The target is a pentapeptide repeat-containing protein from Leucobacter sp. OH1287.

Target sequence: MSMEKLTRSQVKYMVARARSEKRLVLFQDVDLSGVNLENLDLRKVTFRRVKLYDTVFNRSDLRNATFMDCDLTRANFSFVDARNIHIRWCVFDPERWRVSDTCRLGSCER

Starting minibinder sequence: MIEEAVKEAKGQGKNDDETLSAVFDFIHDLLEDKLNKISSKSRLIQLAIMGRDKAEIKKSGKSFEDKLVDAEKFYYRRSKQLDEVIKAEQ

A model of the two together, with the target as the first chain:
């Protein structure tokens, strides 16, 4: 029932560790609601079944990131680099998504 | 159509919830070509509708079989709507 809640510091650590080990950076079945994830290098990170309600991604690099079955309600994506971002089965408000250009969408997670 | 996805998932030992998720993934794959034919703004809107509707179907108190019926209806609604958007943007 209750998902593990992670902090900004834990996210940064997990990203850095996975990259140093040349592993896929994957967050699965965790709660990142309301977490400040701004100004981070989140390229090629996969979020699967993650609570991202009110999460702040402002000014982060999300190129080639994947969001699958995530709750993105009220998540903030201002000034993100969203090139080749992949969204599948997420809950979000498209009116809040300020995308000016290259959002490529598909089933790239496989 | 979705019967094949259900059969495949059950053959893999998936429970009802996992089977329903596999059915939706199959539906996404069926719609993908159409999603790629519309503008990025329209695609984002369609993806938001799809995510909301799947969540509502999964959270319903309905039986597994009734949820499969809802998933099939969802496919036909989305496919028809995507055809209209494609036509409007040509």
């Amino acid at each position: 029932m209750s998902m593990e809640k992670l902090t900004r510091s834990q996210v940064k650590y997990m990203v850095a560790r996975a990259r140093s080990e040349k592993r896929l950076v994957l967050f699965q079945d965790v709660d990142l609601s309301g977490v400040n994830l701004e100004n981070l290098d989140l390229r090629k990170v996969t979020f699967r079944r993650v609570k991202l309600y009110d999460t702040v991604f402002n000014r982060s690099d999300l190129r080639n990131a994947t969001f699958m079955d995530c709750d993105l309600t009220r998540a903030n994506f201002s000034f993100v680099d969203a090139r080749n971002i992949h969204i599948r089965w997420c809950v979000f408000d498209p009116e809040r998504w300020r995308v000016s250009d290259t959002c490529r969408l598909g089933s790239c997670e496989r | 159509m979705i019967e094949e996805a259900v059969k495949e998932a059950k053959g893999q030992g998936k429970n009802d919830d996992e089977t329903l998720s596999a059915v939706f993934d199959f539906i996404h794959d069926l719609l993908e070509d159409k999603l790629n034919k519309i503008s990025s703004k329209s695609r984002l809107i369609q993806l938001a509708i799809m995510g909301r509707d799947k969540a509502e179907i999964k959270k319903s108190g309905k039986s597994f079989e009734d949820k499969l019926v809802d998933a099939e209806k969802f496919y036909y609604r989305r496919s028809k709507q995507l055809d209209e958007v494609i036509k409007a943007e040509q």

Every structure and binding outcome here comes from computation, not from experiment.

## Variant 1: R43W

Problem: Does R43W, in helix 3 of the starting binder, reduce predicted binding?

Solution: No, it increases it. R43 packs against target L105, whereas W43 lies against target I85 and I87. Binder L47 also gains contact with I87, while binder I45 eases off target P94. A broad aromatic ring probably covers this hydrophobic patch better than a charged side chain does. This variant becomes the baseline, the best design so far, on which the next substitutions are made.

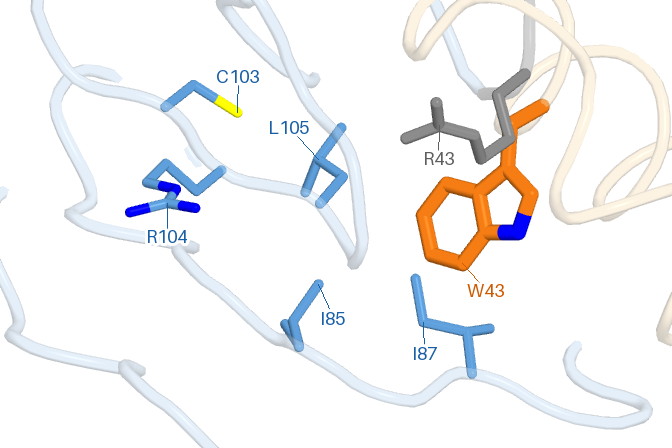
R43W near target I85, I87 and L105, with the old side chain in gray, the new one in orange and target residues in blue. Only one of the repeated predictions is pictured each time, with dashes for its possible hydrogen bonds; the text goes by what most predictions agree on, which may be fewer bonds.

## Variant 2: I38N

Problem: Going by the predictions, would I regret ordering I38N?

Solution: Probably; predicted binding gets much worse. I38 sits in a binder loop with no steady hold on the target, yet with asparagine there the binder cannot be placed reliably. The contacts do not explain this, though isoleucine may support the binder's own fold. I38 stays.

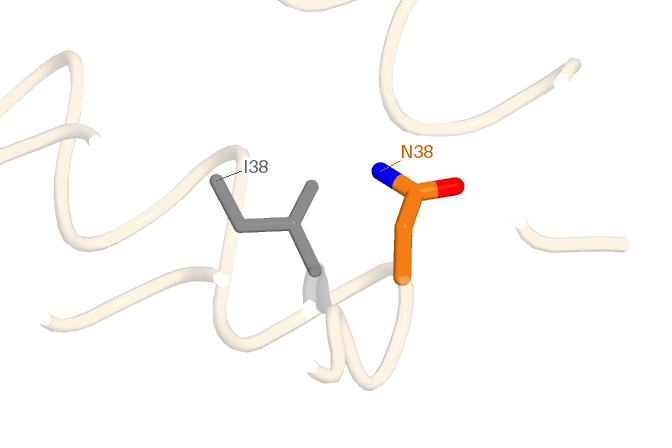
I38N laid onto the baseline pose, with no target residue close enough to draw.

## Variant 3: W43Y+G51I

Problem: Does predicted binding get worse or better with W43Y+G51I?

Solution: Much worse, most likely, and no dependable binding pose emerges. In helix 3 of the baseline, W43 covers target I85 and I87, and G51 just grazes target W89, C90 and V91. Tyrosine may cover less of the patch, or isoleucine may crowd a space that fits glycine. The two effects cannot be separated, and neither substitution is kept.

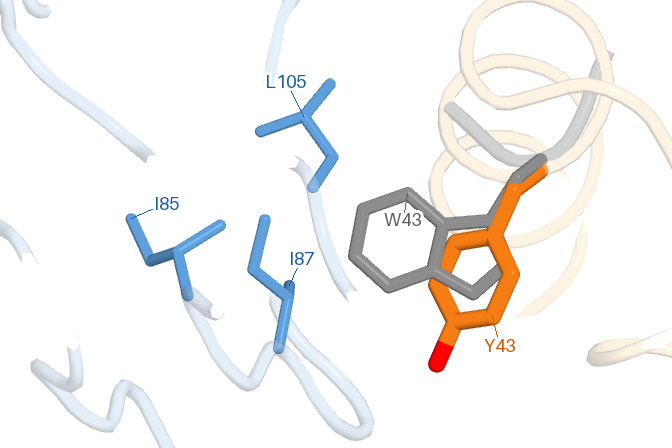
W43Y laid onto the baseline pose, near target I85, I87 and L105.

## Variant 4: H28L+I45W

Problem: How does H28L+I45W change binding?

Solution: It leaves predicted binding about as it is. In helix 2, L28 retains the packing of H28 against target R88 and W89 but cannot form its hydrogen bond to R88. In helix 3, W45 rests on target P94 and E95, where I45 only brushes P94. The loss and the gain may cancel, or both may matter little. The baseline is unchanged.

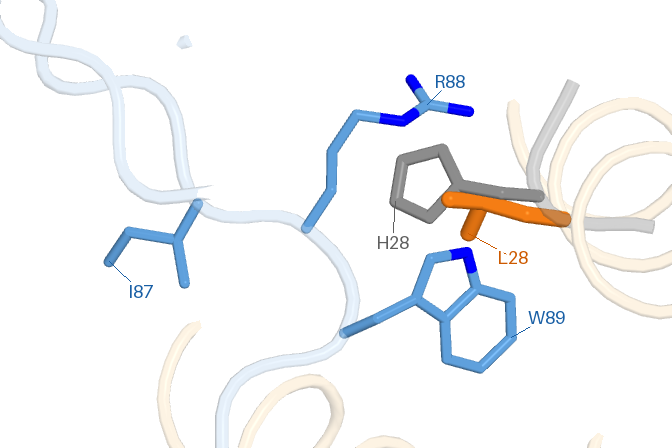
H28L beside target I87, R88 and W89.

## Variant 5: I38D

Problem: Is the I38D variant a stronger binder?

Solution: No, it is predicted to be far weaker, with no trustworthy pose. As with asparagine, a polar side chain replaces an isoleucine that has no lasting target contact. This strengthens the inference that the loop needs a hydrophobic residue to hold its shape. D38 is dropped.

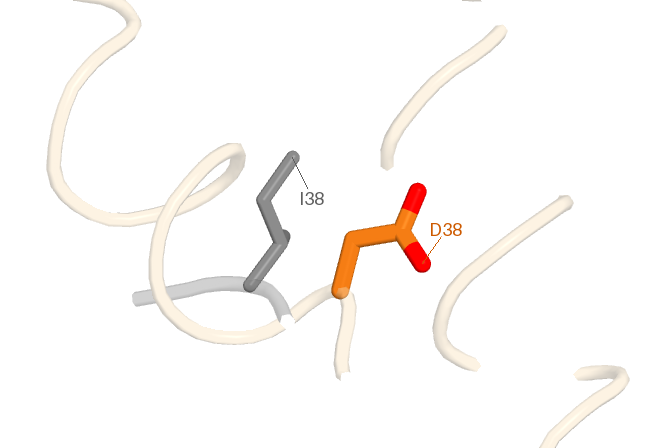
I38D, with no target residue near enough to appear.

## Variant 6: I38V+L47N

Problem: If the baseline acquires I38V+L47N, which way does binding move?

Solution: Downward, in the prediction. V38, like I38, makes no steady target contact. In helix 3, L47 packs against target I87 and F92, while N47 keeps only F92, and renewed contact between binder I45 and target P94 does not make up the difference. A polar amide on a hydrophobic surface is the likelier cause, although valine may contribute. The pair is set aside.

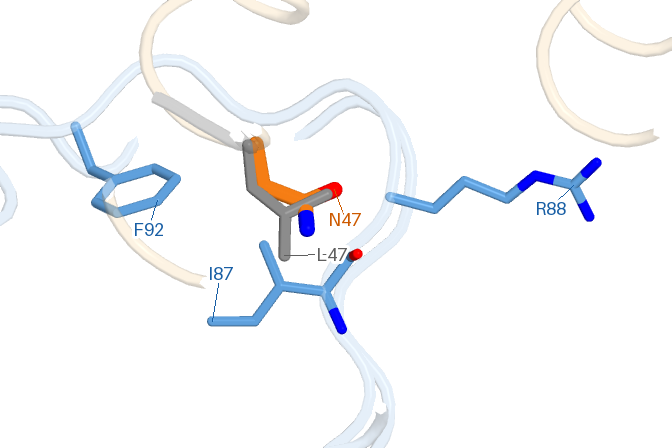
L47N beside target I87, R88 and F92.

## Variant 7: S40D+K54R

Problem: Does S40D+K54R reduce binding to the target?

Solution: No, predicted binding increases. In helix 3, S40 hydrogen-bonds to the backbone of target S107, whereas D40 only skims target R104, L105 and S107. R54 preserves the salt bridge of K54 to target D69 and its packing on target W89. Elsewhere, binder D25 gains a salt bridge to target R88, and binder I45 settles on target P94.

An acid may suit the neighborhood of R104, and arginine's flat charged group may fit well between an acid and a ring, but neither can be credited alone. Both enter the baseline.

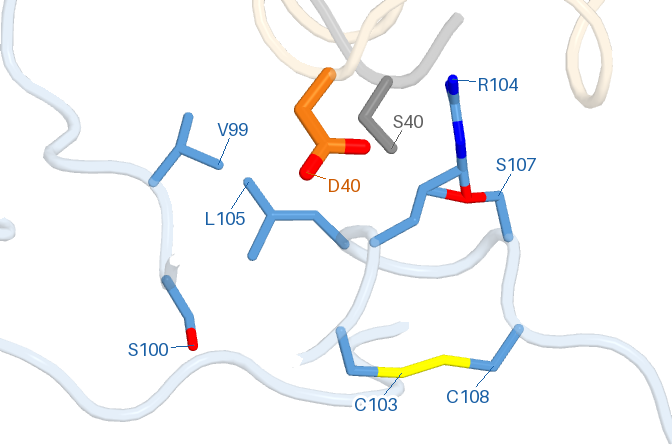
S40D near target R104, L105 and S107.

## Variant 8: F24V

Problem: Is F24V a substitution I would regret ordering?

Solution: Probably, since modelled binding drops sharply. V24 in helix 2 still touches target W89, as F24 does, and binder K58 even gains a salt bridge to target D69. Touching is apparently not enough: a small branched side chain offers the tryptophan much less surface than a ring, and also suits a helix less well. F24 stays.

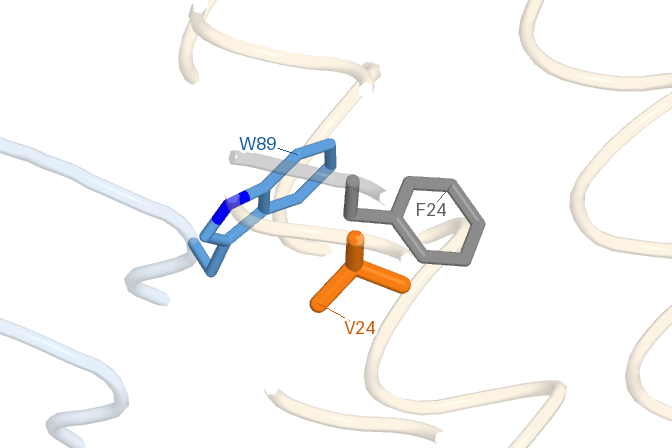
F24V next to target W89.

## Variant 9: F24G

Problem: Can you tell me whether F24G makes binding worse or better?

Solution: Much worse, according to the model. F24 packs against target W89, but G24 hardly reaches it. Glycine removes the side chain and may also loosen helix 2. Together with valine, it suggests that this position needs a large ring. The baseline stands.

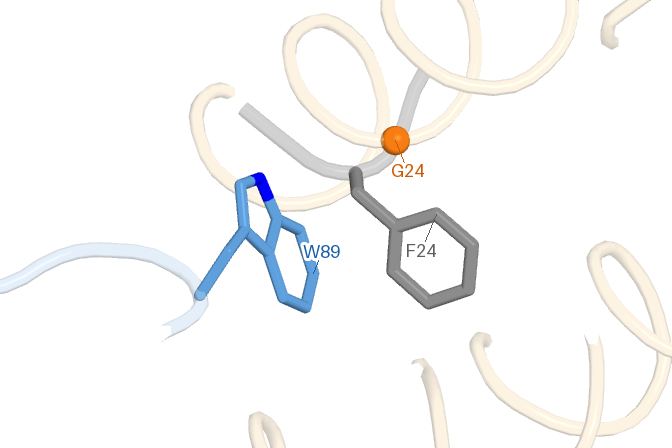
F24G next to target W89.

## Variant 10: L44I+G51L

Problem: Briefly, what does L44I+G51L do to binding?

Solution: It severely erodes predicted binding and leaves the pose uncertain. L44 in helix 3 nestles against target F92, W97 and L105, and isoleucine's different branching may spoil that fit. Leucine at 51 again adds bulk where glycine lies close to target W89, C90 and V91. Either could be responsible, and both are discarded.

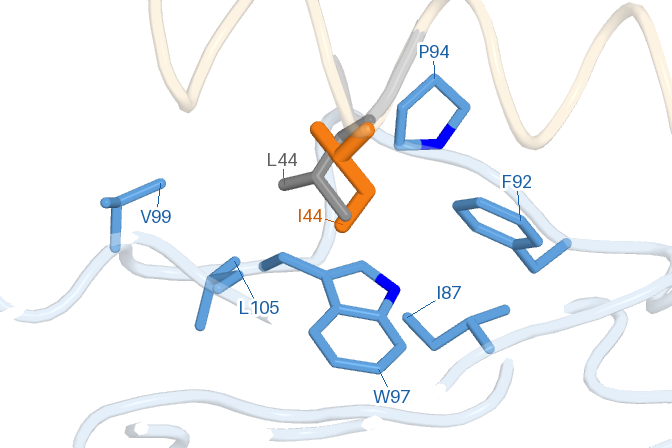
L44I laid onto the baseline pose, near target F92, W97 and L105.

## Variant 11: D40L+G51P

Problem: Does D40L+G51P make a stronger binder?

Solution: No, the model finds it far weaker and cannot settle on a pose. Leucine removes the charge of D40, which lightly touches target R104, L105 and S107. Proline at 51, close to target W89, is liable to kink helix 3. Every replacement of G51 has lost the pose, which points to a need for glycine, although each comes with a second substitution. D40 and G51 remain.

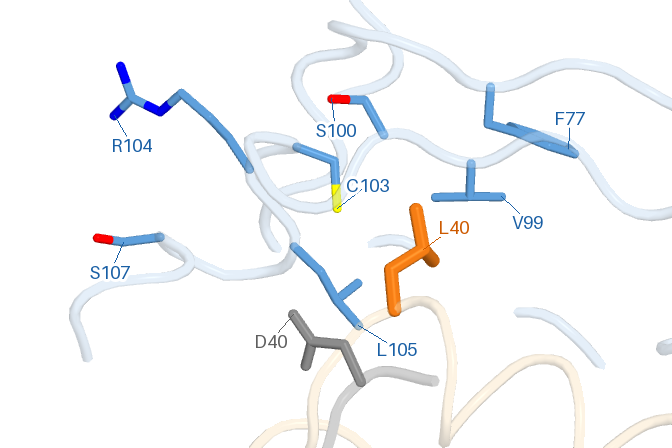
D40L near target R104, L105 and S107.

## Variant 12: N36T+R54E

Problem: Suppose the baseline takes on N36T+R54E: where does binding go?

Solution: Steeply downward, the prediction says. T36 in helix 2 gains a backbone hydrogen bond to target R104, where N36 has no steady contact. E54 still packs on target W89, but replaces the salt bridge of R54 with a negative charge close to target D69. Binder L44 and I45 also lose their packing on target F92 and P94, respectively. Charge repulsion is the most plausible cause, and the pair is not kept.

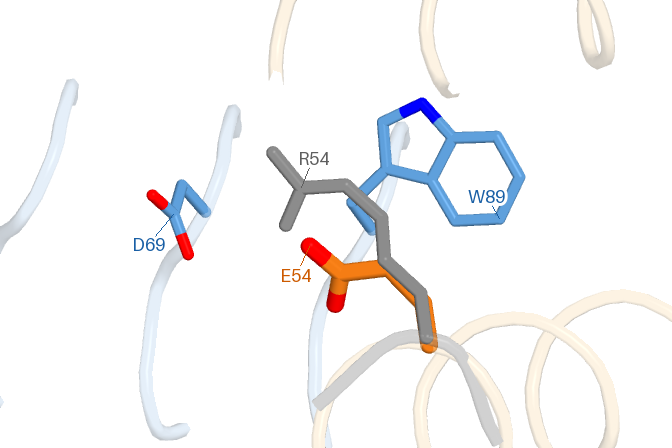
R54E beside target D69 and W89.

## Variant 13: F24Y+D25E

Problem: Does F24Y+D25E weaken binding?

Solution: No, it is predicted to strengthen it. In helix 2, Y24 keeps a ring against target W89 and adds a backbone hydrogen bond with that residue. E25 retains the salt bridge of D25 to target R88 but gives up its hydrogen bond to W89. Tyrosine's mix of packing and polar contact may help, as may glutamate's greater liking for helices. The two are carried forward together.

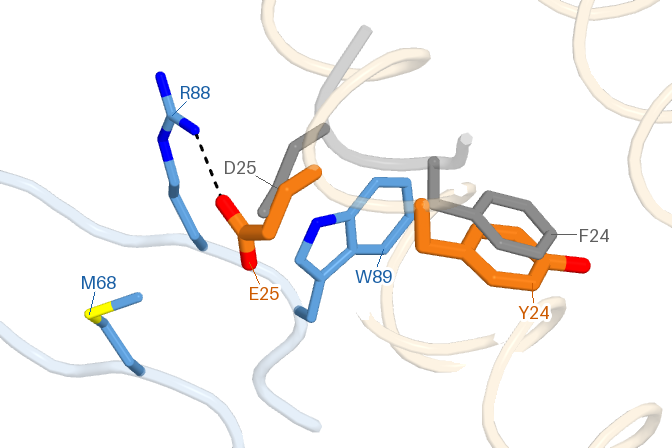
F24Y and D25E near target M68, R88 and W89.

## Variant 14: R54Y+A55S

Problem: As far as binding goes, would I regret ordering R54Y+A55S?

Solution: Probably; computed binding gets worse. Y54 packs on target W89 but cannot replace the salt bridge from R54 to target D69. Its helix 3 neighbor S55 only brushes target V91, just as A55 does. Binder W43 gains contact with target R104, while binder D40 loses its packing on target L105. The missing positive charge seems the likeliest explanation, and the baseline stays.

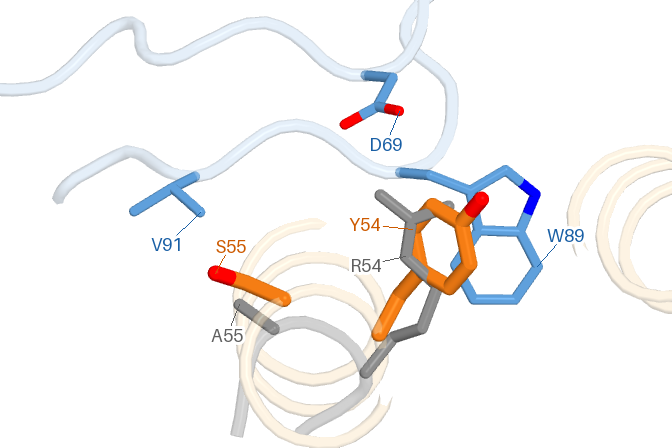
R54Y and A55S near target D69, W89 and V91.

## Variant 15: L47F+R54E

Problem: Is binding better or worse with L47F+R54E?

Solution: Far worse in the prediction, with no reliable pose. L47 fits against target I87 and F92, where phenylalanine may be too bulky. Glutamate at 54 again removes the positive partner of target D69. That reversal also appears in variant 12 and could explain the decline by itself, so F47 is hard to judge. Neither is adopted.

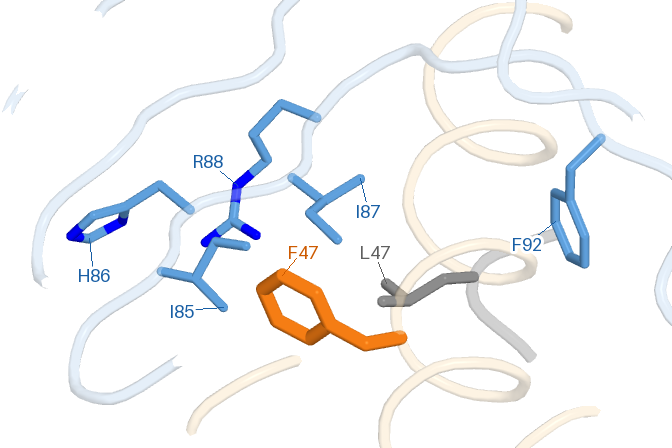
L47F near target I85, I87 and F92.

## Variant 16: I38L+F74M

Problem: In short, how does I38L+F74M affect binding?

Solution: It boosts predicted binding. In the current baseline I38 just grazes target R110, while L38 has no steady target contact but keeps the loop position hydrophobic. M74 in helix 4 packs on target W89, as F74 does, and binder E32 gains a salt bridge to target R88. Flexible methionine may fit the tryptophan better, or leucine may steady the loop; the contacts do not settle which. Both join the baseline.

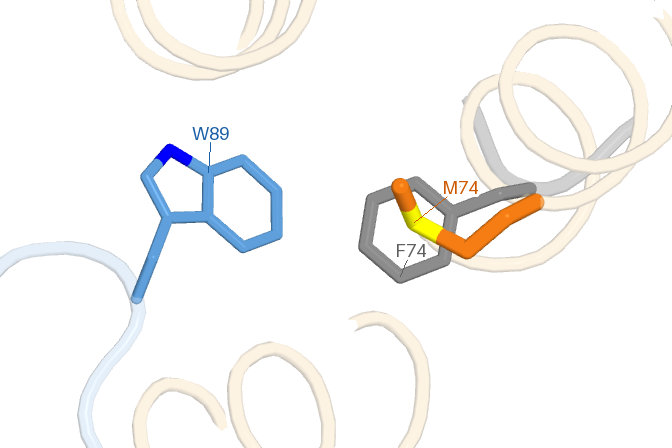
F74M next to target W89.

## Variant 17: H28N+D29E

Problem: Is the H28N+D29E variant a stronger binder?

Solution: No, it is expected to be much weaker. In helix 2, N28 touches target R88 and W89 as H28 does, but with a smaller side chain. E29 loses the salt bridge that D29 makes to R88, despite having the same charge. Added packing between binder R54 and target D69 does not compensate. The acid's length may matter here, though asparagine could share the blame. H28 and D29 stay.

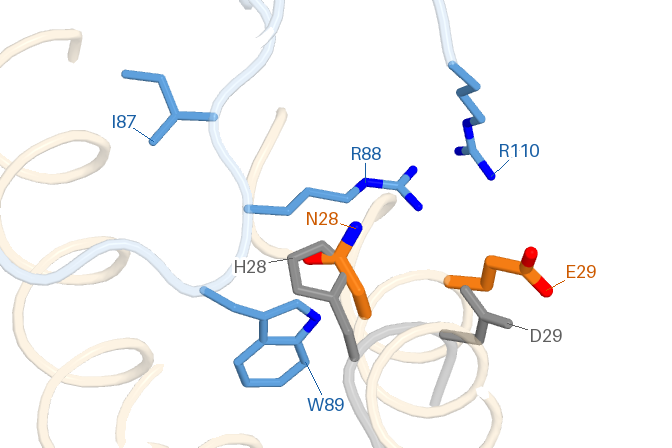
H28N and D29E near target I87, R88, W89 and R110.

## Variant 18: E32I+L47E

Problem: If E32I+L47E is added to the baseline, which direction does binding take?

Solution: Downward, by the model's estimate. I32 in helix 2 loses the salt bridge of E32 to target R88, and the bridge from binder D29 goes too. E47 keeps contact with target F92 but, like N47 earlier, loses target I87. Removing a charge beside arginine and adding one on a hydrophobic patch are both plausible costs. The pair is left out.

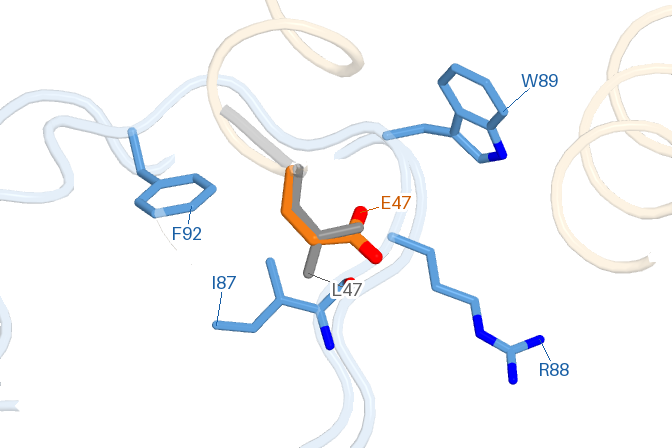
L47E beside target I87, R88, W89 and F92.

## The final design

The best design overall is variant 16, which carries F24Y+D25E+I38L+S40D+R43W+K54R+F74M relative to the start. It is predicted to bind far better than the starting design, and its interface is modelled with confidence.

Final sequence: MIEEAVKEAKGQGKNDDETLSAVYEFIHDLLEDKLNKLSDKSWLIQLAIMGRDRAEIKKSGKSFEDKLVDAEKMYYRRSKQLDEVIKAEQ

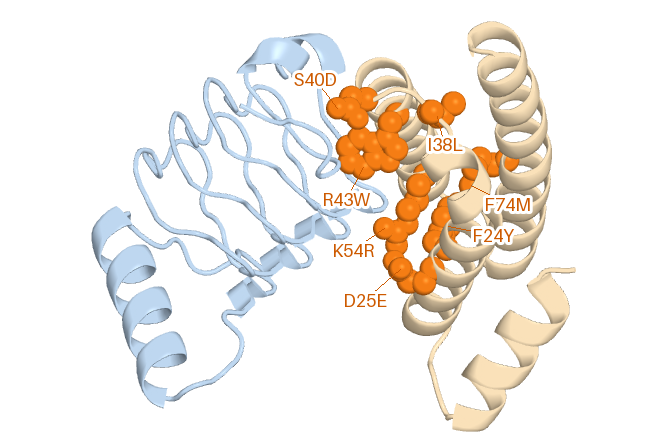
The final complex, with the target in pale blue, the binder in pale orange and side chains that differ from the start as orange spheres.

## What this target wants

The predictions favor a binder that surrounds target W89, here with Y24, I27, H28, M50, R54 and M74. Position 24 does best with an aromatic ring, and fares badly with valine or glycine.

They also favor hydrophobic side chains along helix 3. W43 lies on target I85 and R104, L44 on target F92 and W97, L47 on target I87 and F92, I45 on target P94, and A48 on target F92 and P94. Tryptophan at 43 is the only gain traced to a single substitution, and variants with a polar residue at 47 do worse.

Around this packing, the predictions favor complementary charges: binder E25, D29 and E32 toward target R88, binder D40 toward target R104, and a positive residue at binder position 54 toward target D69. They argue against an acid at 54 and suggest caution about lengthening D29.

Finally, the predictions favor keeping binder position 38 hydrophobic, even though it makes no steady target contact, and leaving glycine at 51, although bulkier residues and proline are tested there only alongside other substitutions.